# Reading a Binder Interface on UPF0122 Protein H9741_08120

The target is UPF0122 protein H9741_08120 from Bacillota, and the sequence shown may be only one domain of it. The binder is a minibinder of 78 residues. Every structure and outcome here is computed, not measured, so whether any design really binds is unknown.

Target sequence: MKDLSYLRLFDTYGGLLTEHQRELCELYYMYDLSLTEIAEQKGISKQSVSDTLAKSRALLDEYEEKLHIVQPSVRTEKALQMLDEFSAAHPQFSEEIQKIAQVLRDGEEK

Starting binder sequence: SLLEYVKDLVIRLNKEPPEEQDTIKEIRGIIKKRNMTLEELKELYEFVKSLKGYDPFKKRRLLKVIDYWIKVREREQQ

The two are predicted to dock like this:
Amino acid sequence: MKDLSYLRLFDTYGGLLTEHQRELCELYYMYDLSLTEIAEQKGISKQSVSDTLAKSRALLDEYEEKLHIVQPSVRTEKALQMLDEFSAAHPQFSEEIQKIAQVLRDGEEK
Amino acid sequence: SLLEYVKDLVIRLNKEPPEEQDTIKEIRGIIKKRNMTLEELKELYEFVKSLKGYDPFKKRRLLKVIDYWIKVREREQQ
């Protein structure tokens, strides 16, 4: 089974990978192709696909260790989900809570 | 219908904590396995594109996945 935690890292840092690494990560993590399917599509060995993905995962881990972009974003997403739950439980505040949540969502887009 | 079922999964996905993987795996699995028609995939794309107040990273990811499989299916009709 694929570890989809790397999909989030790839969304953030994929631009720092080589073109080949990025293409294979997209096929594997984004589009859910198997190693065999990727090997067939790219005309390379299954082992080459596996090696490229392993190197890509190591790089994505290193980028997060040094740059720490994803963990704050994960925390913001959790906070937004808590705000949504509170808003649903307290309808009289929902409009104001959603205004606050929108500020956080807009900040993530910038 | 399968389309409506997947739309419900997309709505549920927005509310899930970041570490939850089961819903996104199910959505991707349905899209990949060709259980949906090409027309249904295109309708799903427009549904996701029109969503308001949705997590922008989840939305972008879904649109990319759906678009990829739409293009695969279109090539196979050649």

The site is mostly helical. Target Leu4, Leu7, Leu27, Met30 and Val74 offer greasy surface, while Asp11, Asp32, Glu37 and Glu77 bring negative charge and Lys78 a positive one. Tyr29, Tyr31, Leu33 and Ser34 complete much of the patch. The starting binder meets it mainly with helices 2 and 4 and nearby loops.

Each variant below changes the current parent, the best design so far. Try to guess each outcome before reading on.

## K64H/Y68F

What happens when two helix 4 residues change together, Lys64 to histidine and Tyr68 to phenylalanine?

Result: the variant is much less likely to bind, by the model, and the parent stays. In the parent, Lys64 packs on target Met30, and Tyr68 packs on target Leu27, Tyr31 and Leu33. With both mutations, the model finds no clear placement for the binder. Phenylalanine lacks tyrosine's hydroxyl, which may matter here, but the pair can't be separated.

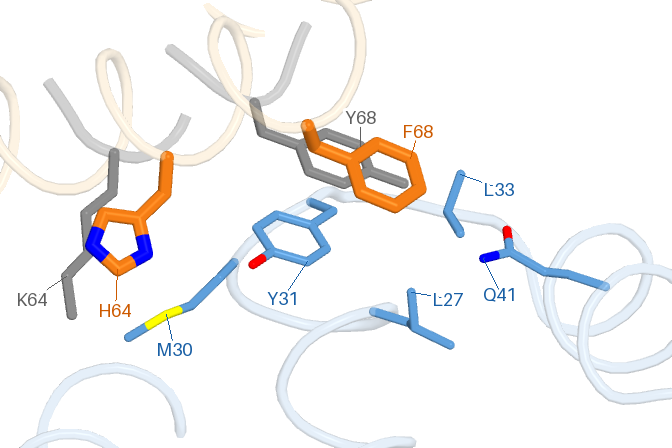
Close-up of Y68F and K64H, with the old side chains in gray, the new ones in orange and target residues Leu27, Met30, Tyr31, Leu33 and Gln41 in blue. Here and below, any dashes link polar atoms that lie close in one sampled model; the text follows the consensus of the predictions, so the two can differ.

## D22G/D55N

Asp22 is on helix 2 and Asp55 in a loop. What if the first becomes glycine and the second asparagine?

Result: predicted affinity increases, and this variant becomes the parent. Residue 22 has no steady target contact before or after. Asp55 sits close to target Glu77, which carries the same negative charge; Asn55 hydrogen-bonds to Glu77 instead. Removing that repulsion probably helps, though D22G came along with it.

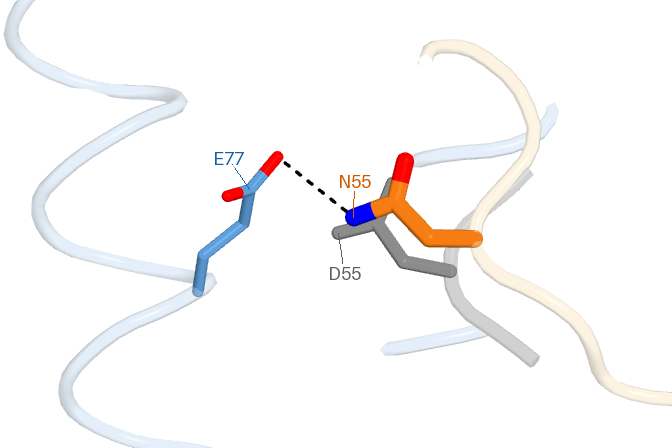
Close-up of D55N beside target residue Glu77.

## P18Y/K25Q/K64I

Can the binder take tyrosine at loop position 18, glutamine at 25 on helix 2 and isoleucine at 64 on helix 4?

Result: predicted affinity falls sharply, and the parent is kept. Pro18 packs on target Val74, Glu77 and Lys78, but Tyr18 keeps only Val74. Gln25 still packs on target Leu4 and adds Met1. Ile64 still packs on Met30 but loses the parent's salt bridge with Glu26. Binder Arg60 gains a salt bridge with Asp11, which evidently doesn't make up the difference. Which mutation costs most is unclear.

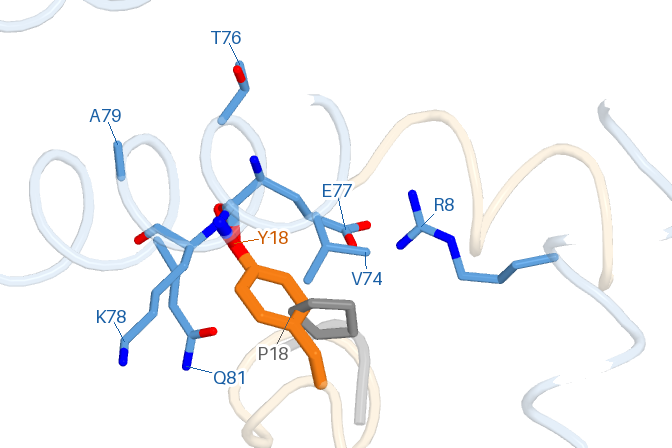
Close-up of P18Y with target residues Arg8, Val74, Thr76, Glu77, Lys78, Ala79 and Gln81.

## E19Y/Q21I/I24Y

Would bulkier side chains serve better at loop residue Glu19 and helix 2 residues Gln21 and Ile24?

Result: by the model, this variant is less likely to bind, so the parent remains. Glu19 forms a salt bridge with target Lys78, while Tyr19 only grazes Asp3. Gln21 packs on Leu4; Ile21 has no steady contact. Tyr24 does better than Ile24, packing on Leu7 and hydrogen-bonding through its side chain to the backbone of Met30. Losing the charge pairing at Lys78 is a plausible cost.

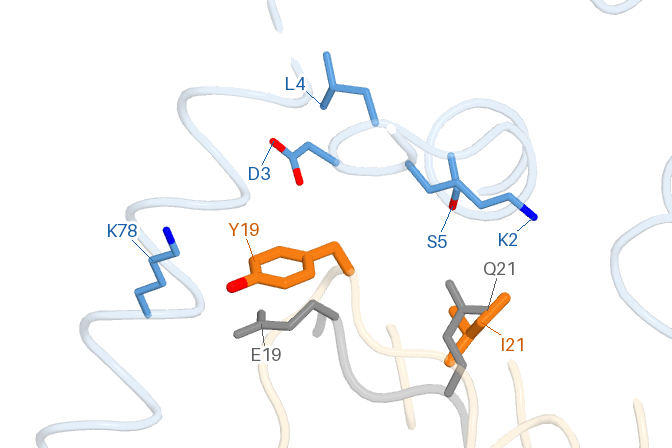
Close-up of E19Y and Q21I with target residues Lys2, Asp3, Leu4, Ser5 and Lys78.

## P18Q/R28V/P56H

How does the parent respond to glutamine at loop position 18, valine at 28 on helix 2 and histidine at 56 on helix 4?

Result: predicted affinity decreases, and the mutations are dropped. Gln18 looks busy, with hydrogen bonds to target Arg8 and a backbone hydrogen bond to Glu77. Arg28, however, forms a salt bridge with Asp32 and hydrogen-bonds through its side chain to the backbone of Tyr29; Val28 only packs on Asp32. An uncharged side chain can't replace that salt bridge, a likely part of the loss. Pro56 also loses its packing on Glu109, and Asn55 its hydrogen bond to Glu77.

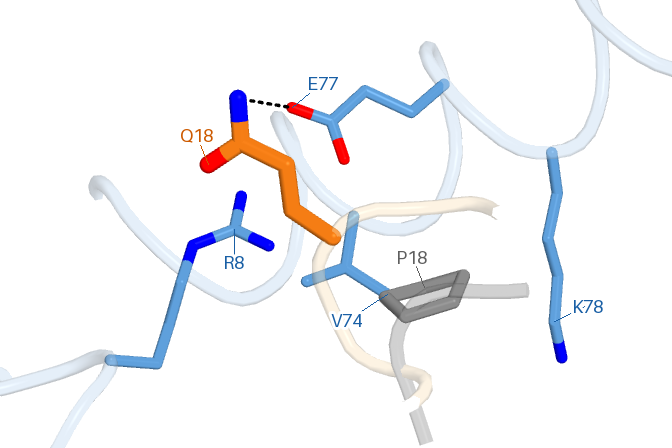
Close-up of P18Q with target residues Arg8, Val74, Glu77 and Lys78.

## E16R/R61K/Y68F

Loop residue Glu16 becomes arginine, while on helix 4 Arg61 becomes lysine and Tyr68 phenylalanine. Does this trio hold on?

Result: the variant is far less likely to bind, by the model, and the parent stands. Glu16 only brushes target Gln81. Arg61 packs on Leu7 and Met30 and forms a salt bridge with Asp11, and Tyr68 packs on Leu27 and Tyr31. No clear placement survives the changes, so the new contacts can't be read and no single mutation can be blamed.

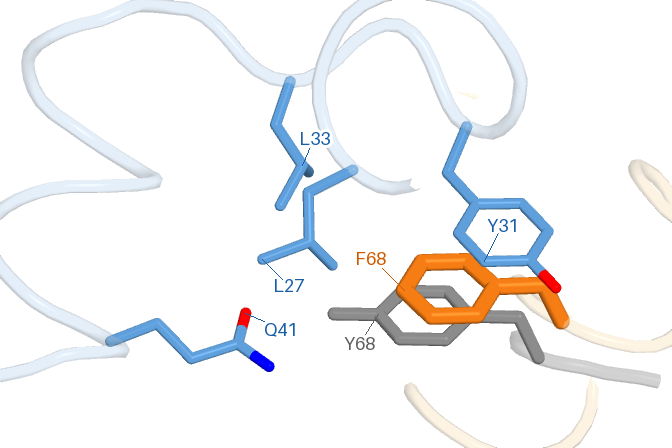
Close-up of Y68F with target residues Leu27, Tyr31, Leu33 and Gln41.

## K32E/R61N/K64P/V65A

What follows from glutamate at 32 on helix 2, with asparagine, proline and alanine at 61, 64 and 65 on helix 4?

Result: predicted affinity drops steeply, leaving the parent unchanged. Lys32 forms a salt bridge with target Glu37, and its side chain hydrogen-bonds to the backbone of Asp32. Arg61, Lys64 and Val65 all pack on Met30. The variant has no clear placement. Putting a negative charge at 32, near two target acids, probably contributes, but four mutations arrived at once.

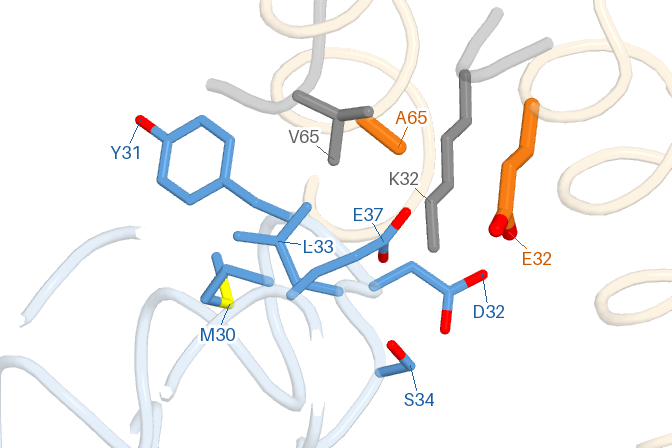
Close-up of K32E and V65A with target residues Met30, Tyr31, Asp32, Leu33, Ser34 and Glu37.

## E16Q/E19V/R28F/Y68F

Four positions change: loop residues 16 and 19 to glutamine and valine, and helical residues 28 and 68 both to phenylalanine. Better or worse?

Result: predicted affinity falls, and the parent is retained. The binder shifts on the target. Phe68 packs on Leu27, Tyr31, Leu33 and Gln41, more residues than Tyr68 touched. Val19 loses the salt bridge with Lys78, and Phe28 loses both the one with Asp32 and the hydrogen bond to the backbone of Tyr29. Those lost polar contacts plausibly outweigh the added packing.

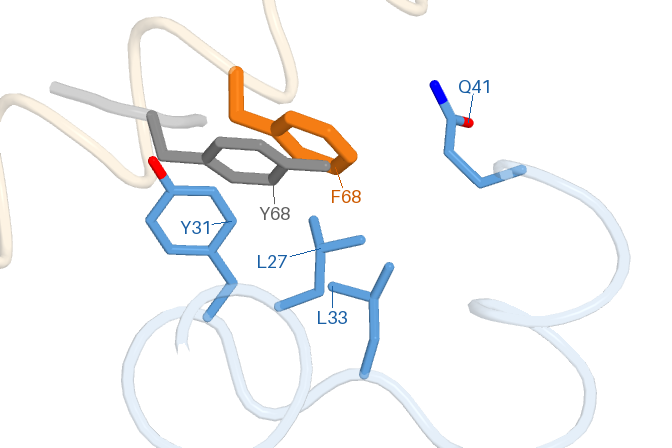
Close-up of Y68F with target residues Leu27, Tyr31, Leu33 and Gln41.

## P56A/K64E

On helix 4, can alanine stand in for Pro56 and glutamate for Lys64?

Result: this variant is less likely to bind, by the model, so nothing is carried forward. Lys64 forms a salt bridge with target Glu26 and packs on Met30; Glu64 keeps only the packing. A negative charge facing Glu26 is an unfavorable swap, which may explain some of the loss. Ala56 barely reaches Glu109. Binder Phe57 and Arg60 pick up contacts with Asp11, but Arg28 loses its salt bridge with Asp32.

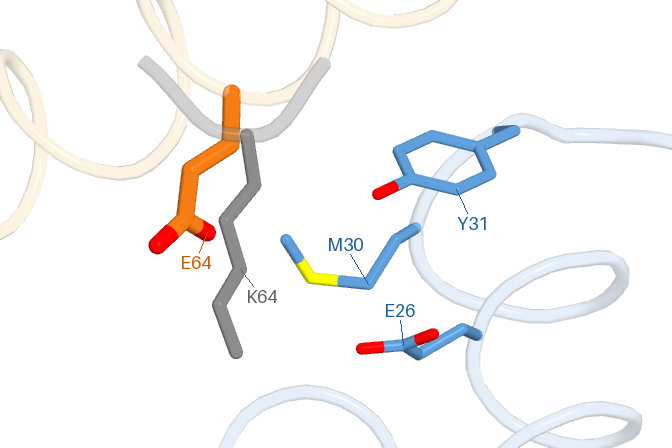
Close-up of K64E with target residues Glu26, Met30 and Tyr31.

## K64R/Y68W

Suppose the charge at 64 is kept by arginine, and the aromatic ring at 68 is enlarged to tryptophan. Does helix 4 gain?

Result: predicted affinity decreases, and the parent holds its place. Arg64 keeps the packing on target Met30 and the salt bridge with Glu26, and adds one with Asp11. Trp68 packs on Tyr31 but loses Leu27. The larger ring may fit less well there, although the pairing leaves this unproven.

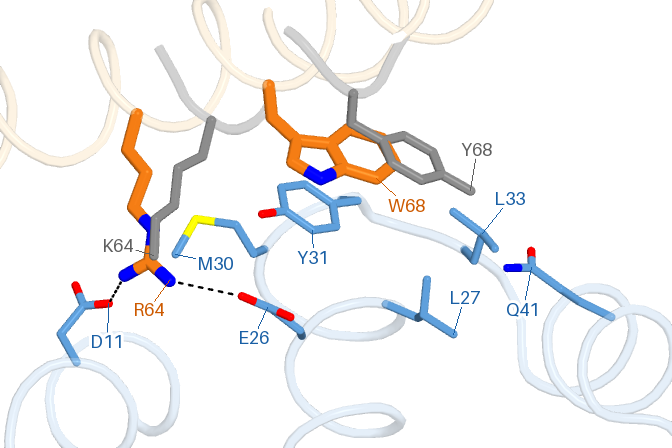
Close-up of Y68W and K64R with target residues Asp11, Glu26, Leu27, Met30, Tyr31, Leu33 and Gln41.

## Y54Q/R60Y

Neither loop residue Tyr54 nor helix 4 residue Arg60 steadily touches the target. What if they become glutamine and tyrosine?

Result: predicted affinity falls sharply, and the parent stays. Both new side chains also lack steady target contact. Nearby, binder Phe57 gains packing on Leu7 and Arg8, while Arg61 loses its salt bridge with Asp11. These contacts don't adequately explain so large a drop.

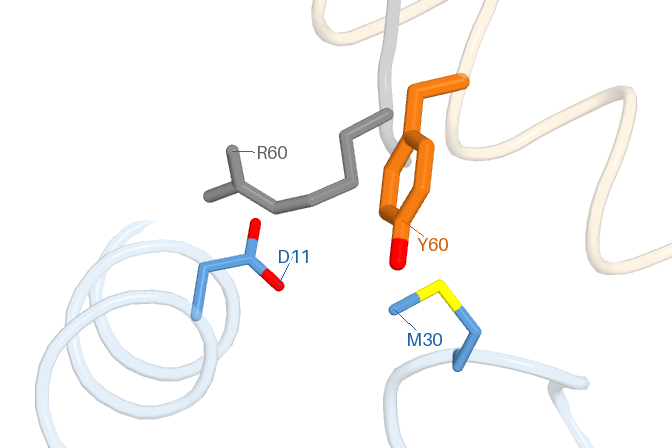
Close-up of R60Y with target residues Asp11 and Met30.

## E16R/Q21L

What do arginine at loop position 16 and leucine at helix 2 position 21 do together?

Result: predicted affinity is about unchanged, so the parent isn't replaced. Arg16 makes a backbone hydrogen bond to target Gln81. Leu21 packs on Leu4, as Gln21 does, and also reaches Leu7. Phe57 gains packing on Arg8 and Asp11, and Arg60 a salt bridge with Asp11, while Pro18 loses Val74. The contacts don't show why these gains leave the prediction level.

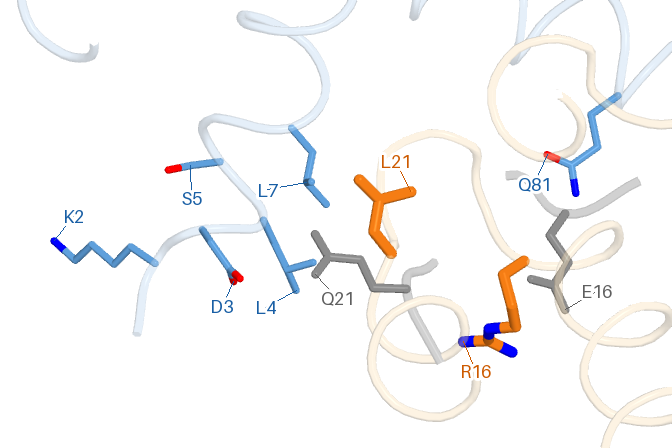
Close-up of Q21L and E16R with target residues Lys2, Asp3, Leu4, Ser5, Leu7 and Gln81.

## E19Y/Q21L/V65I

Does leucine at 21 fare differently alongside tyrosine at loop position 19 and isoleucine at 65 on helix 4?

Result: the variant is much less likely to bind, by the model, and the parent remains. Its placement becomes unclear. In the parent, Glu19 pairs with target Lys78, Gln21 packs on Leu4 and Val65 packs on Met30. Because Q21L was tolerated beside E16R, suspicion leans toward E19Y, V65I or the combination.

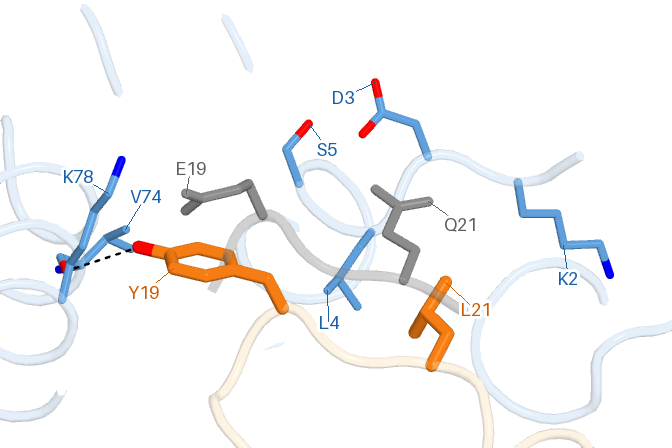
Close-up of Q21L and E19Y with target residues Lys2, Asp3, Leu4, Ser5, Val74 and Lys78.

## D8E/R60K/R61I

Helix 1 residue Asp8 becomes glutamate, while neighbors Arg60 and Arg61 on helix 4 become lysine and isoleucine. What does the model make of it?

Result: predicted affinity rises strongly, and this variant becomes the new parent. Residue 8 has no steady target contact either way. Lys60 now packs on target Asp11 and forms a salt bridge with it, a role Arg61 held before. Ile61 keeps the packing on Leu7 and Met30, and Phe57 gains packing on Leu7, Arg8 and Asp11. A greasy side chain probably suits Leu7 and Met30 better, with the charge next door. The salt bridges of Arg28 with Asp32 and Lys64 with Glu26 are lost, evidently at an affordable price.

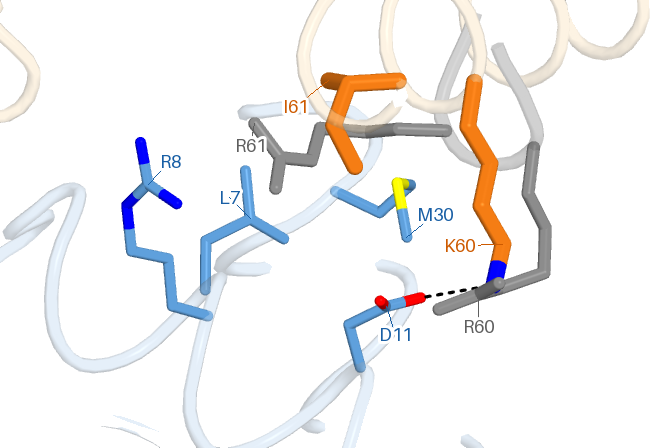
Close-up of R61I and R60K with target residues Leu7, Arg8, Asp11 and Met30.

## E16N/E19W/F57Q/I61L

Now loop residues 16 and 19 turn to asparagine and tryptophan, and helix 4 residues 57 and 61 to glutamine and leucine. Does the new parent tolerate it?

Result: predicted affinity drops sharply, and the parent is kept. Phe57 packs on target Leu7, Arg8 and Asp11, but Gln57 only grazes Glu77. Trp19 packs on Leu7 and Arg8 yet gives up the salt bridge with Lys78. Asn16 loses the backbone hydrogen bond to Gln81, and Leu61 loses Met30. Replacing a greasy ring with a polar side chain at 57 is one likely cost among several.

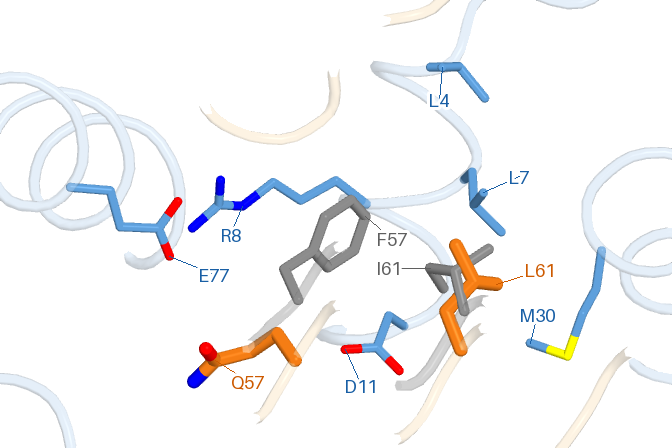
Close-up of F57Q and I61L with target residues Leu4, Leu7, Arg8, Asp11, Met30 and Glu77.

## E16A/K32T/Y68N

Can smaller side chains work at loop residue 16, at 32 on helix 2 and at 68 on helix 4?

Result: by the model, the variant is far less likely to bind, and the parent stands. No clear placement remains. The parent uses Lys32 for a salt bridge with target Glu37 and Tyr68 for packing on Leu27 and Tyr31. Threonine has no charge and asparagine no ring, so both contacts are probably weakened, but their shares can't be divided.

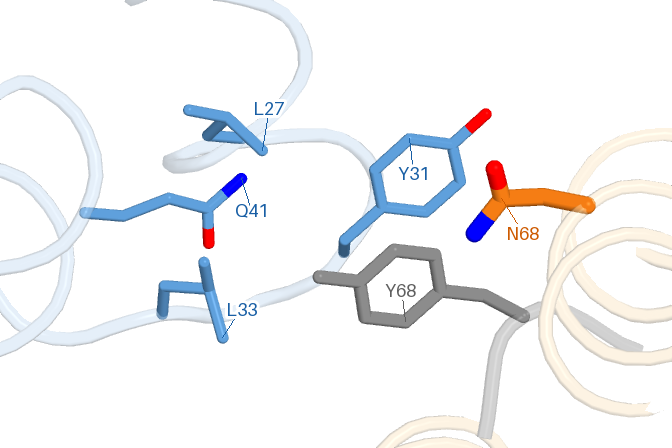
Close-up of Y68N with target residues Leu27, Tyr31, Leu33 and Gln41.

## L2I/L13A/Q21L/F47Y

Leu2 and Leu13 on helix 1 become isoleucine and alanine, Gln21 on helix 2 becomes leucine, and Phe47 on helix 3 becomes tyrosine. Is this an improvement?

Result: predicted affinity increases, and the variant becomes the parent. Only residue 21 touches the target steadily. Gln21 packs on Asp3 and Leu4 and hydrogen-bonds to the backbone of Leu4; Leu21 keeps just the packing on Leu4, a greasy match that may help. Elsewhere, Lys15 and Pro18 gain backbone hydrogen bonds to Gln81 and Arg8, and Lys25 packs on Leu4. The other three mutations may also contribute.

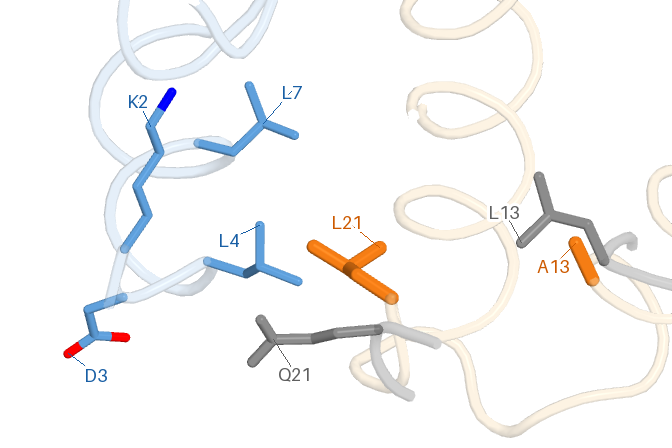
Close-up of Q21L and L13A with target residues Lys2, Asp3, Leu4 and Leu7.

## N55A/I61L/Y68S

What if loop residue Asn55 becomes alanine, and Ile61 and Tyr68 on helix 4 become leucine and serine?

Result: predicted affinity falls, and the parent is unchanged. Ala55 barely touches target Glu77, losing the hydrogen bond. Leu61 still packs on Leu7 and Met30. Ser68 packs only on Tyr31, without Leu27. A small polar side chain offers less greasy surface than tyrosine, a probable part of the loss.

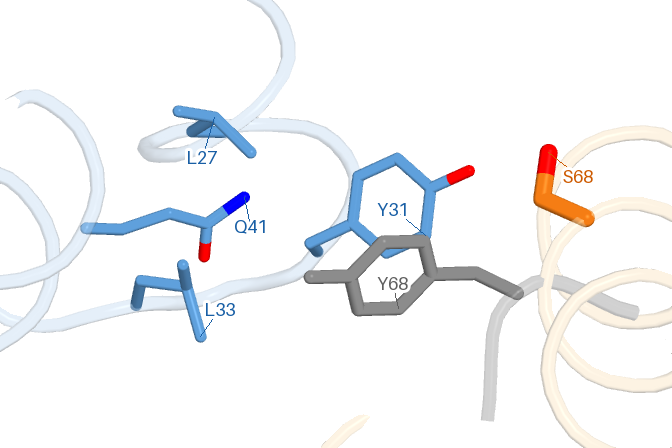
Close-up of Y68S with target residues Leu27, Tyr31, Leu33 and Gln41.

## The best design

The best design overall is the L2I/L13A/Q21L/F47Y variant, which also carries D22G/D55N and D8E/R60K/R61I. By the model, it is far more likely to bind than the starting design, and its predicted interface is confident.

Final binder sequence: SILEYVKELVIRANKEPPEELGTIKEIRGIIKKRNMTLEELKELYEYVKSLKGYNPFKKKILLKVIDYWIKVREREQQ

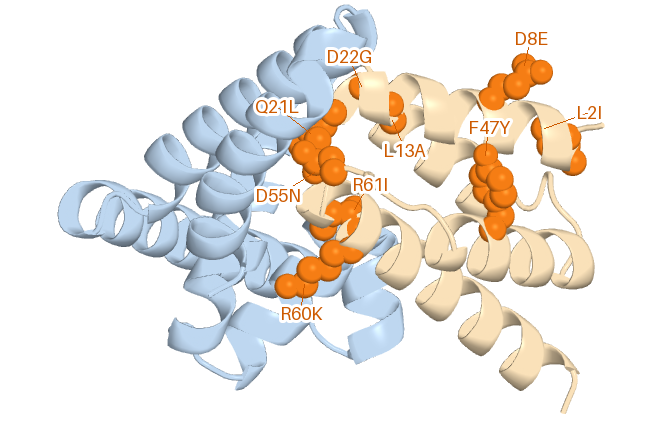
The whole final complex, with the target in pale blue, the binder in pale orange and side chains that differ from the start as orange spheres.

## What this target wants from a binder

The predictions favor a greasy center on helix 4. Phe57 and Ile61 cover target Leu7, with Ile61 also reaching Met30 beside Lys64 and Val65. Tyr68 packs on Leu27 and Tyr31. Phenylalanine, tryptophan, asparagine and serine at 68 appeared only in losing variants, but always with other mutations, so keeping tyrosine is a sensible default rather than a proven rule.

Around that center, positive charge suits the target's acids: Lys60 for Asp11, Arg28 for Asp32 and Lys32 for Glu37. Glu19 does the reverse job, pairing with Lys78, and every replacement tried there sat in a losing variant. Asn55 suits Glu77 better than an acid is expected to. At 21, leucine suits Leu4, though its benefit was never isolated.

The main things to avoid are acids facing target acids, as at 32 and 64, and polar replacements for the greasy contact at 57. Extra contacts alone are a poor guide: several variants gained some and still lost predicted affinity.